Client: The target is an ArsR family transcriptional regulator from the TACK group.

Target sequence: MEVEKVASALNSELRREILKVLAGEPETALGVLNKLKERGIKVRYRETVYRALEKLVEANLVEKFYKRGRGICYGLLVNHILLRIDEEKISIEGKKRIHSRSPVR

Starting minibinder: MSEKIKKALKQLLENFGEDFSKDIKEVLNLVELLMESGIDEISIIIKSESNKDSLKIKIKKNSDDEWEVDFTFSKDEEKQ

Backbone model:
Amino acid sequence: MEVEKVASALNSELRREILKVLAGEPETALGVLNKLKERGIKVRYRETVYRALEKLVEANLVEKFYKRGRGICYGLLVNHILLRIDEEKISIEGKKRIHSRSPVR
Amino acid sequence: MSEKIKKALKQLLENFGEDFSKDIKEVLNLVELLMESGIDEISIIIKSESNKDSLKIKIKKNSDDEWEVDFTFSKDEEKQ
């Protein structure tokens, strides 16, 4: 995960709104488009959503996977971000925390 | 991003060390974007290699959808 790619990917209101949609649950590209419309976010072309999703995948913020019965789906790859800073650099790492939502053990 | 959280984060970063001052604006901007992106926790670890001080900041969205900030400052005793 590269800090410049993440910063570039997040520097779009549309891409940030897509990430909020995916925070609820994974979606197909059409599902994302429909939820953006439900939230009052106007997108002229469906291809704009496809390109935005692919850019989020390239930044390692979103995963792309196939689900039988639905086709190609997108989901958050990360929901926790770690930034490490020293005199030389800024680095970024992402995690998806699952343990905190475990049922009874 | 809450102005309260942004102000607190800026003060923590500026108080940690002068060698990081140019990175503060970049970090603040990135944190603001991350908080608007469906992320629910941001951890920041700042470590000075020259004096072995470290600062850990955790920005977490709680169950009420409110952002909370915690921090821990430490001094690494390896610099003896």

Every structure and outcome here is a computed prediction, and none comes from measurement.

In which direction do the binder swaps E41K and I44T push binding?

Consultant: Sharply downward, by prediction, so the starting design stays the incumbent, our best so far. Both sit in the binder's first strand, which pairs with a target strand. K41 keeps the backbone hydrogen bonds to target N79 and I81 but loses a hydrogen bond to H80. T44 still meets target L83, with a smaller, more polar side chain. Either change could be costly.

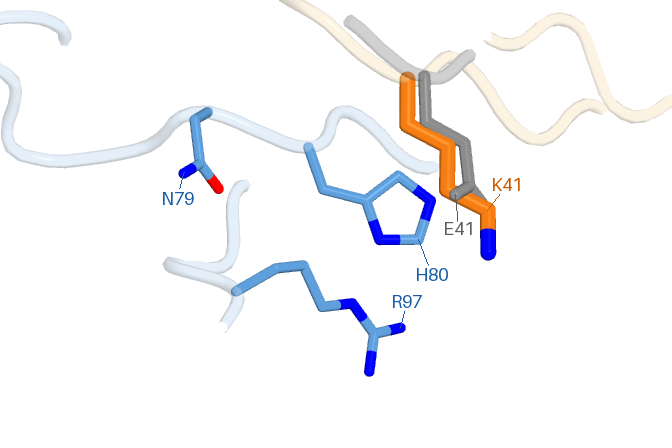
E41K beside target N79, H80 and R97, with the old side chain gray, the new one orange and target residues blue. Only one of the repeated predictions is pictured each time, with dashes for its possible hydrogen bonds; the text counts only contacts that most of the models share.

Client: Predict the consequence of E36K and S43Y for target engagement.

Consultant: Probably little change, and the incumbent stays. K36, in the second helix, gives up the salt bridge to target R16, while Y43 keeps the strand pairing and the contact with target L82. The salt bridge may be dispensable, unless the tyrosine offsets its loss.

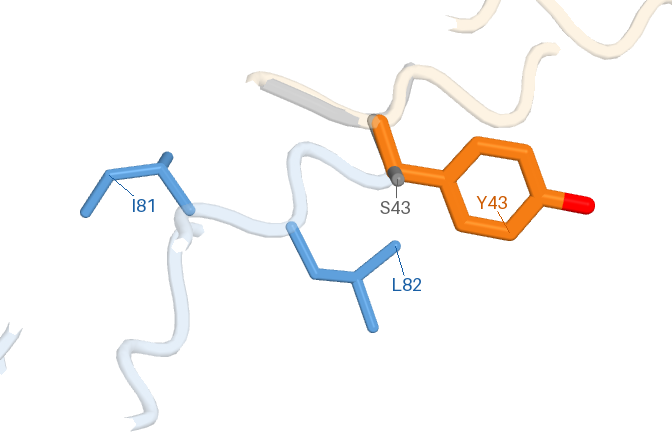
S43Y with target I81 and L82.

Client: Do E32A, L34I, G38P and K52G reduce the binder's affinity?

Consultant: No, they raise predicted affinity, and this variant becomes the incumbent. In the loop after the second helix, glycine only grazes target L19, K20 and A23, whereas proline rests against all three and may stiffen the turn. I34 keeps target I81 but leaves L10, and binder E36 loses its salt bridge. Positions 32 and 52 make no lasting contact. Proline is a plausible contributor, though it is never tested alone.

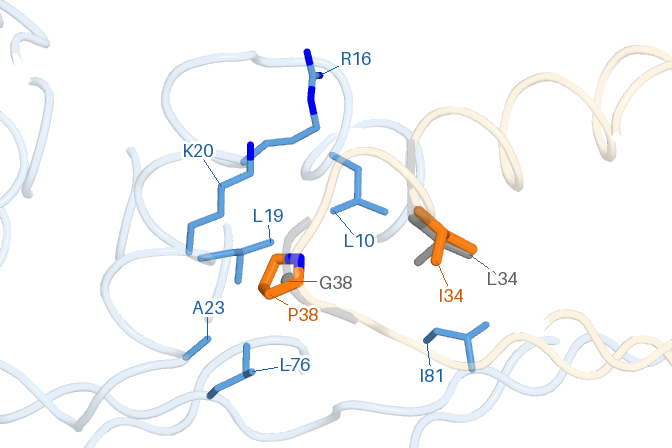
G38P and L34I with target L10, L19, K20, A23 and I81.

Client: Suppose L30I, D40T, I45D and K60E are introduced. What happens to binding?

Consultant: The model shows little change, so none is kept. Strand residue D45 adds a salt bridge to target R84, while helix residue I30 draws away from target A7 and L83, so gain and loss may cancel. T40 preserves the backbone bond to target N79, and E60 has no steady partner.

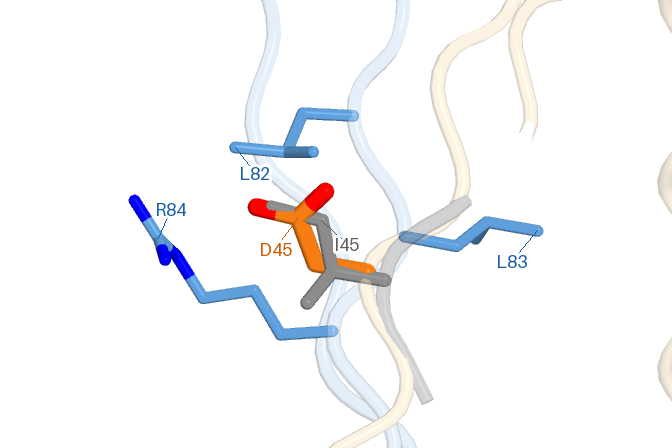
I45D with target L82, L83 and R84.

Client: Hypothetically, would F20Y, E26A, I39T and S50G make binding worse or better?

Consultant: Far worse in the prediction, with no reliable placement on the target. In the incumbent, F20 lies against target I85 through E87, E26 against I90, and I39 against V78 through I81, while S50 is peripheral. Making two hydrophobic contacts more polar may be the trouble.

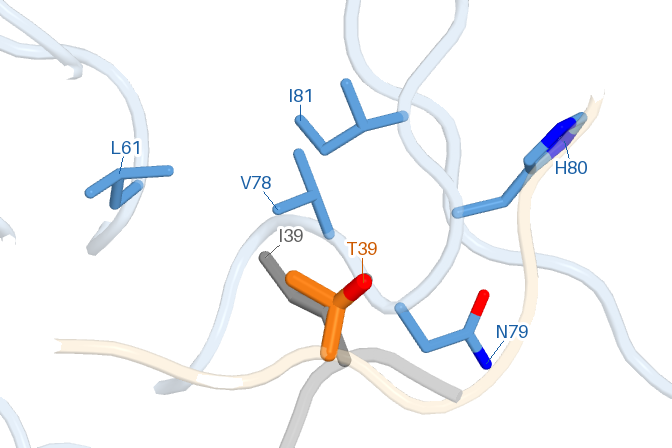
I39T laid onto the earlier design's pose, with target L61, V78, N79, H80 and I81.

Client: Do L30Y and P38Q make this a better binder?

Consultant: No, a much worse one is predicted, and its position is uncertain. Tyrosine may be too bulky for the leucine's place between target A7 and L83, and glutamine removes the compact ring that meets target L19, K20 and A23.

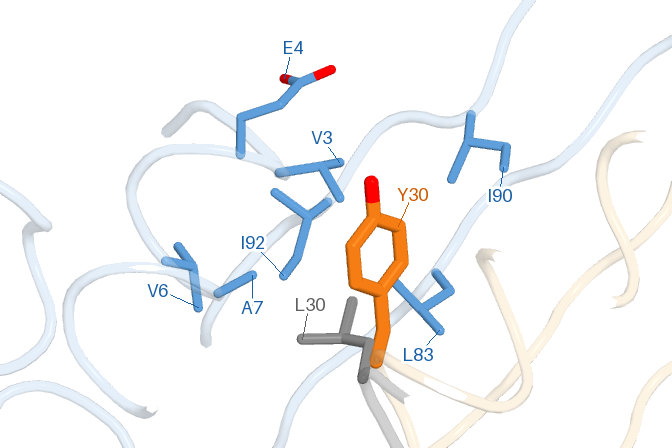
L30Y with target V3, V6, A7, L83 and I90.

Client: In which direction do E36L and I46V push binding?

Consultant: Upward, as computed, making this the new incumbent. L36 lies against target R16, as the glutamate does, and leucine may suit the nonpolar stem of that arginine. V46 keeps the strand's contact with target I85. Elsewhere, binder K22 gains a hydrogen bond to the backbone of target E87, binder D19 settles against E87, and binder L33 reaches target A7. Neither swap can be credited separately.

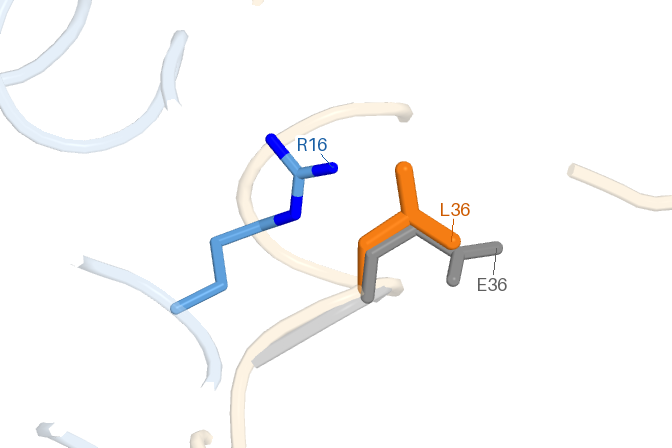
E36L with target R16.

Client: Predict the consequence of F20R, L30R, L33I and P38Q for engagement.

Consultant: Probably far weaker engagement, with no dependable bound arrangement. The arginines put charge where the incumbent covers target I85, A7 and L83, and burying charge is generally expensive. The variant also loses the loop proline and reshapes the side chain facing target A7, L10 and N11.

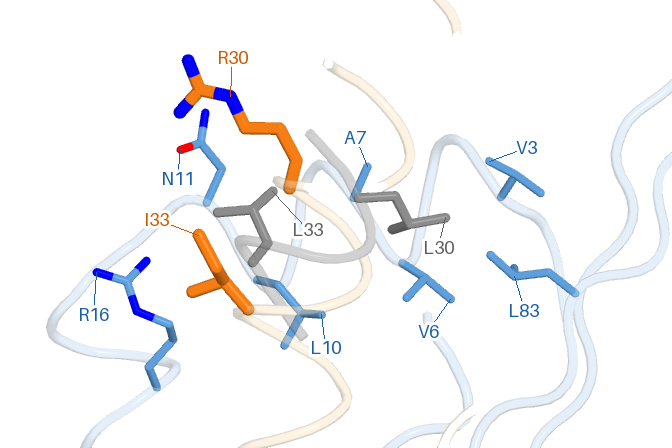
L30R and L33I laid onto the earlier design's pose, with target A7, L10, N11 and L83.

Client: Do D23N and V27A reduce affinity?

Consultant: Yes, predicted affinity falls. Both are in the second helix. N23 keeps target I90 and adds hydrogen bonds to the backbone of D86 and E87. A27 touches target I85, but binder F20 loses its hold there. That lost hydrophobic contact may outweigh the new bonds.

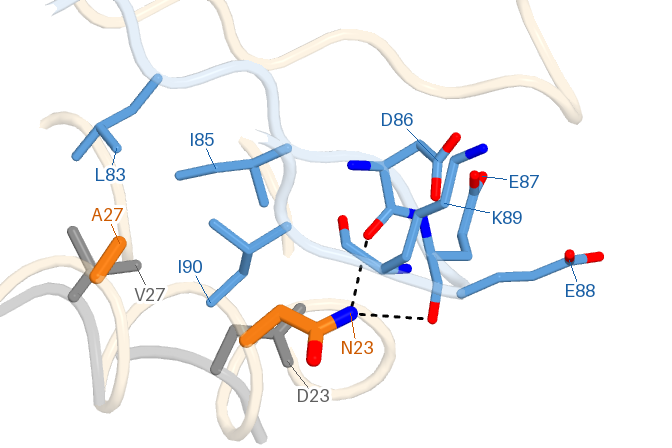
D23N and V27A with target I85, D86, E87, K89 and I90.

Client: Suppose K22E, E26K, I34K and S37D go in. What happens to binding?

Consultant: It is expected to weaken greatly, and the complex cannot be modelled confidently. K34 puts a charge where isoleucine meets the hydrophobic target I81, and E22 cannot donate the lysine's hydrogen bond to target E87. The variant also reverses a charge beside target I90 and adds one near L10 and L19, so several causes are possible.

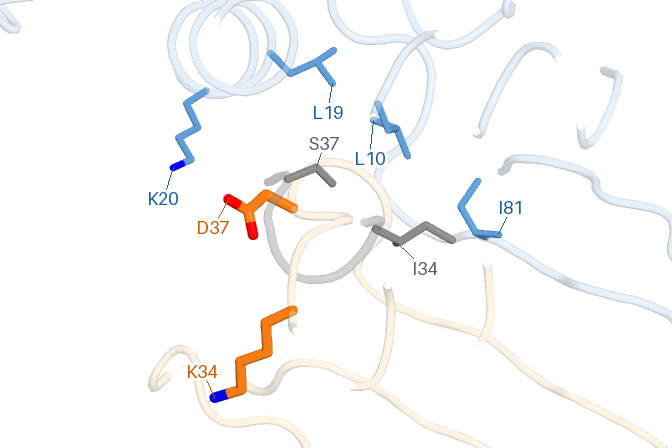
S37D and I34K laid onto the earlier design's pose, with target L10, L19, K20 and I81.

Client: Hypothetically, would D19R, S37G, E49D and S50T make binding worse or better?

Consultant: Much worse, the model says. R19 turns a like-charge pairing with target E87 into a salt bridge, but loop residue D49 now sits near both acidic target residues, D86 and E87. G37 and T50 hardly reach the target. The binder also loses its K22 hydrogen bond and contacts with target A7 and V78, which the salt bridge apparently cannot repay.

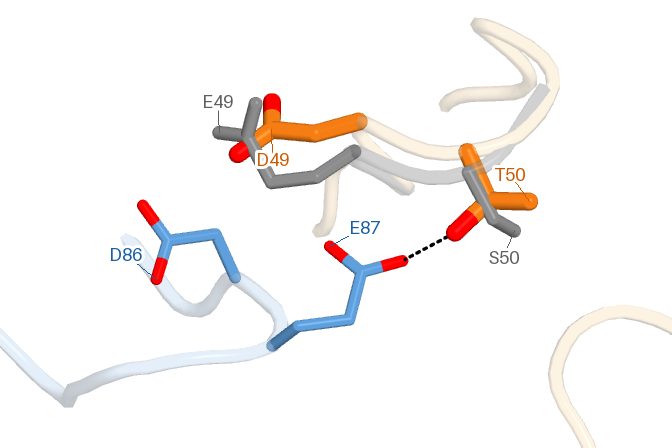
E49D and S50T with target D86 and E87.

Client: Do D19K and D23N make this a better binder?

Consultant: No, a worse one, by prediction. K19 only brushes target E87 and forms no salt bridge. N23 bonds to the backbone of target D86, while binder K22 loses its bond to target E87. That exchange may be unfavorable, even with binder V27 closer to target I85 and I90.

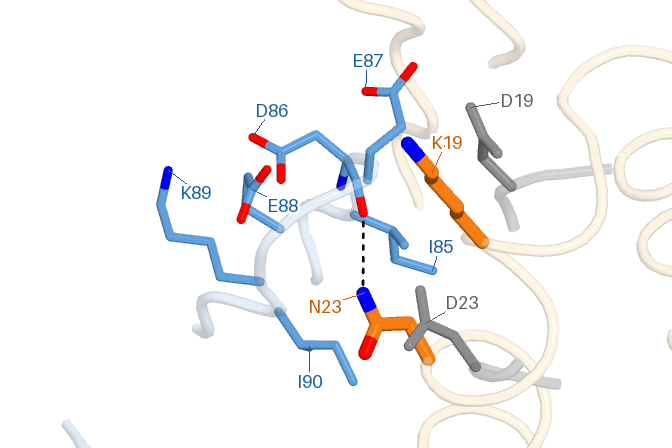
D23N and D19K with target D86, E87 and I90.

Client: In which direction do D19N, V31P, E41M and E49P push binding?

Consultant: Steeply downward in the model. M41 maintains the strand pairing and the contact with target H80. N19 leaves target E87, and P49 loses the backbone hydrogen bond to it. P31 puts a proline inside the second helix and may distort it, which would fit the contacts lost by binder F20, K22 and E26.

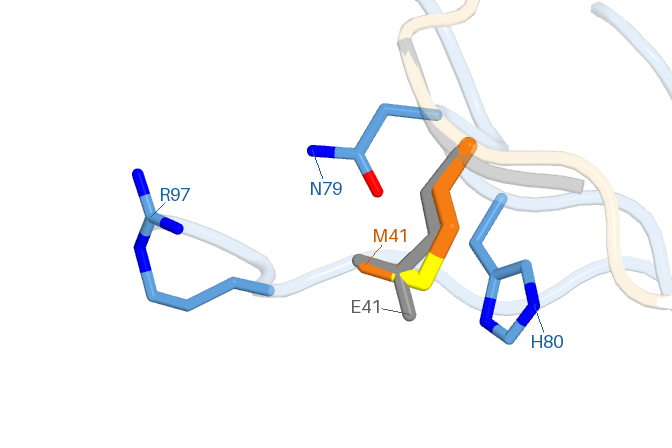
E41M with target N79, H80 and R97.

Client: Predict the consequence of D23N and T72M for engagement.

Consultant: Probably weaker engagement. Position 72, in the third strand, has no stable target contact either way. N23 again bonds to target D86 while binder K22 lets go of target E87. Suspicion falls on D23N, although M72 could affect the binder's fold.

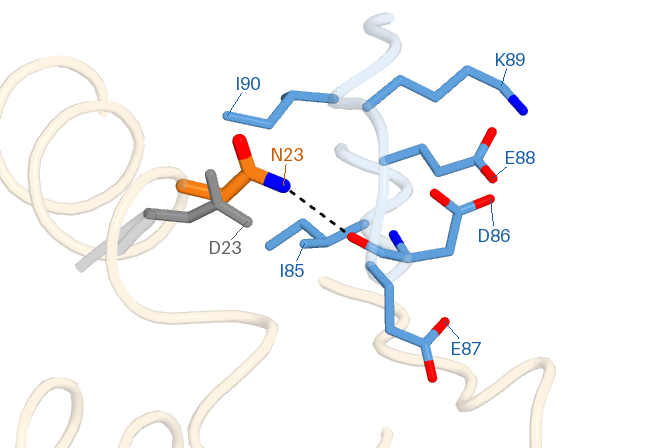
D23N with target I85, D86, E87 and I90.

Client: Do D23N, D40T, K47T and E49L reduce affinity?

Consultant: No, predicted affinity stays about level, and the incumbent remains. T40 and T47 keep their backbone bonds to target N79 and I85. L49 removes a negative charge near target D86 and lies along D86 through E88. That might offset a cost from N23, which again comes with loss of the binder's K22 bond.

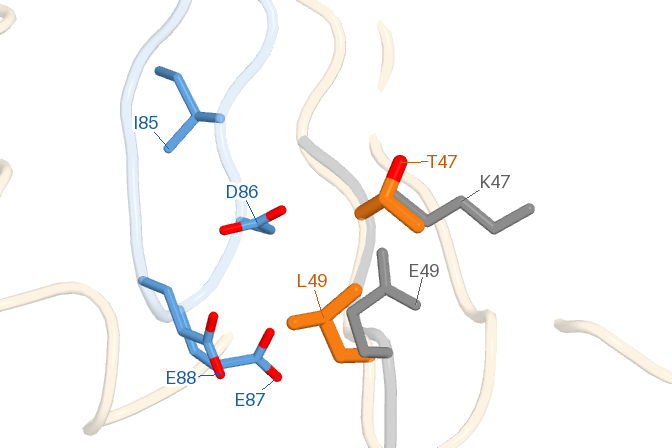
E49L and K47T with target I85, D86, E87 and E88.

Client: Suppose D19R, F20N, E26W and I34W are introduced. What happens to binding?

Consultant: It would probably weaken severely, and no trustworthy pose emerges. N20 removes the aromatic ring from target I85, and the tryptophans may crowd target I90 and I81. Any attraction between R19 and target E87 seems insufficient to compensate.

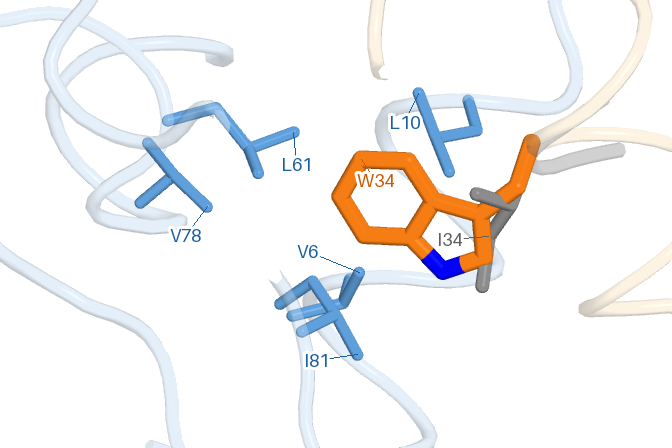
I34W with target V6, L10, L61, V78 and I81.

Client: Do D19V and E49R make this a better binder?

Consultant: No, it is computed to be worse. V19 still touches target E87, and R49 makes salt bridges with target D86 and E88. Those contacts do not explain the decline, but the binder also loses the K22 bond and the contact of E26 with target I90, which may matter more.

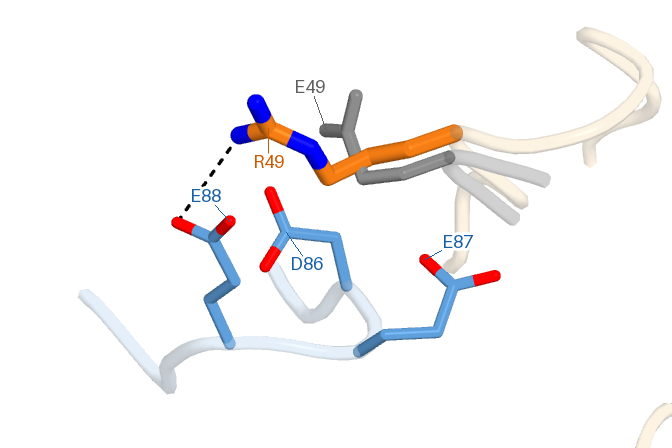
E49R with target D86, E87 and E88.

Client: Which design comes out best overall?

Consultant: The incumbent carrying E32A, L34I, E36L, G38P, I46V and K52G. It is predicted to bind better than the start, with a confidently modelled interface.

Final sequence: MSEKIKKALKQLLENFGEDFSKDIKEVLNLVALIMLSPIDEISIIVKSESNGDSLKIKIKKNSDDEWEVDFTFSKDEEKQ

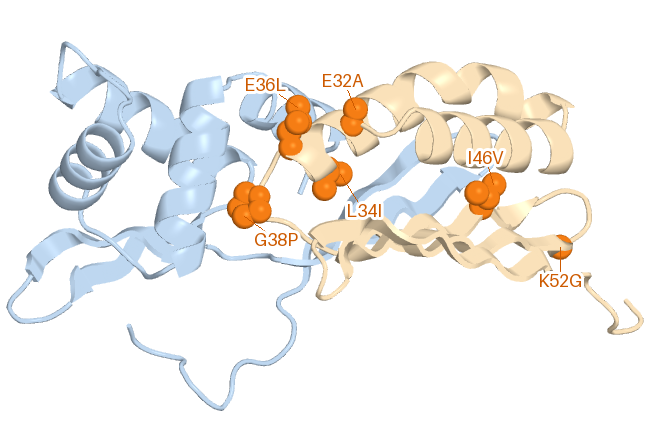
The final complex, with the target pale blue, the binder pale orange and side chains that differ from the start as orange spheres.

Client: What does this target want from a binder?

Consultant: The predictions favor a paired strand with hydrophobic packing alongside it. Binder positions 40, 41, 43, 45 and 47 make backbone bonds to target N79, I81, L83 and I85. Positions 40, 43, 45 and 47 accept other side chains in roughly neutral variants, whereas E41 and I44 are safer kept.

For packing, they favor an aromatic F20 on target I85, and aliphatic side chains at binder 30, 33, 34 and 39 against target A7, L10, L83, I81 and V78. The improved variants bring proline at 38 against the target helix, leucine at 36 against target R16, and valine at 46 against target I85.

Near the target's acidic D86 and E87, they favor keeping binder K22 and D23, and no variant that adds salt bridges there comes out ahead. They disfavor charged, polar or oversized replacements at the hydrophobic positions, and proline within the second helix, though each warning rests on swaps made in combination.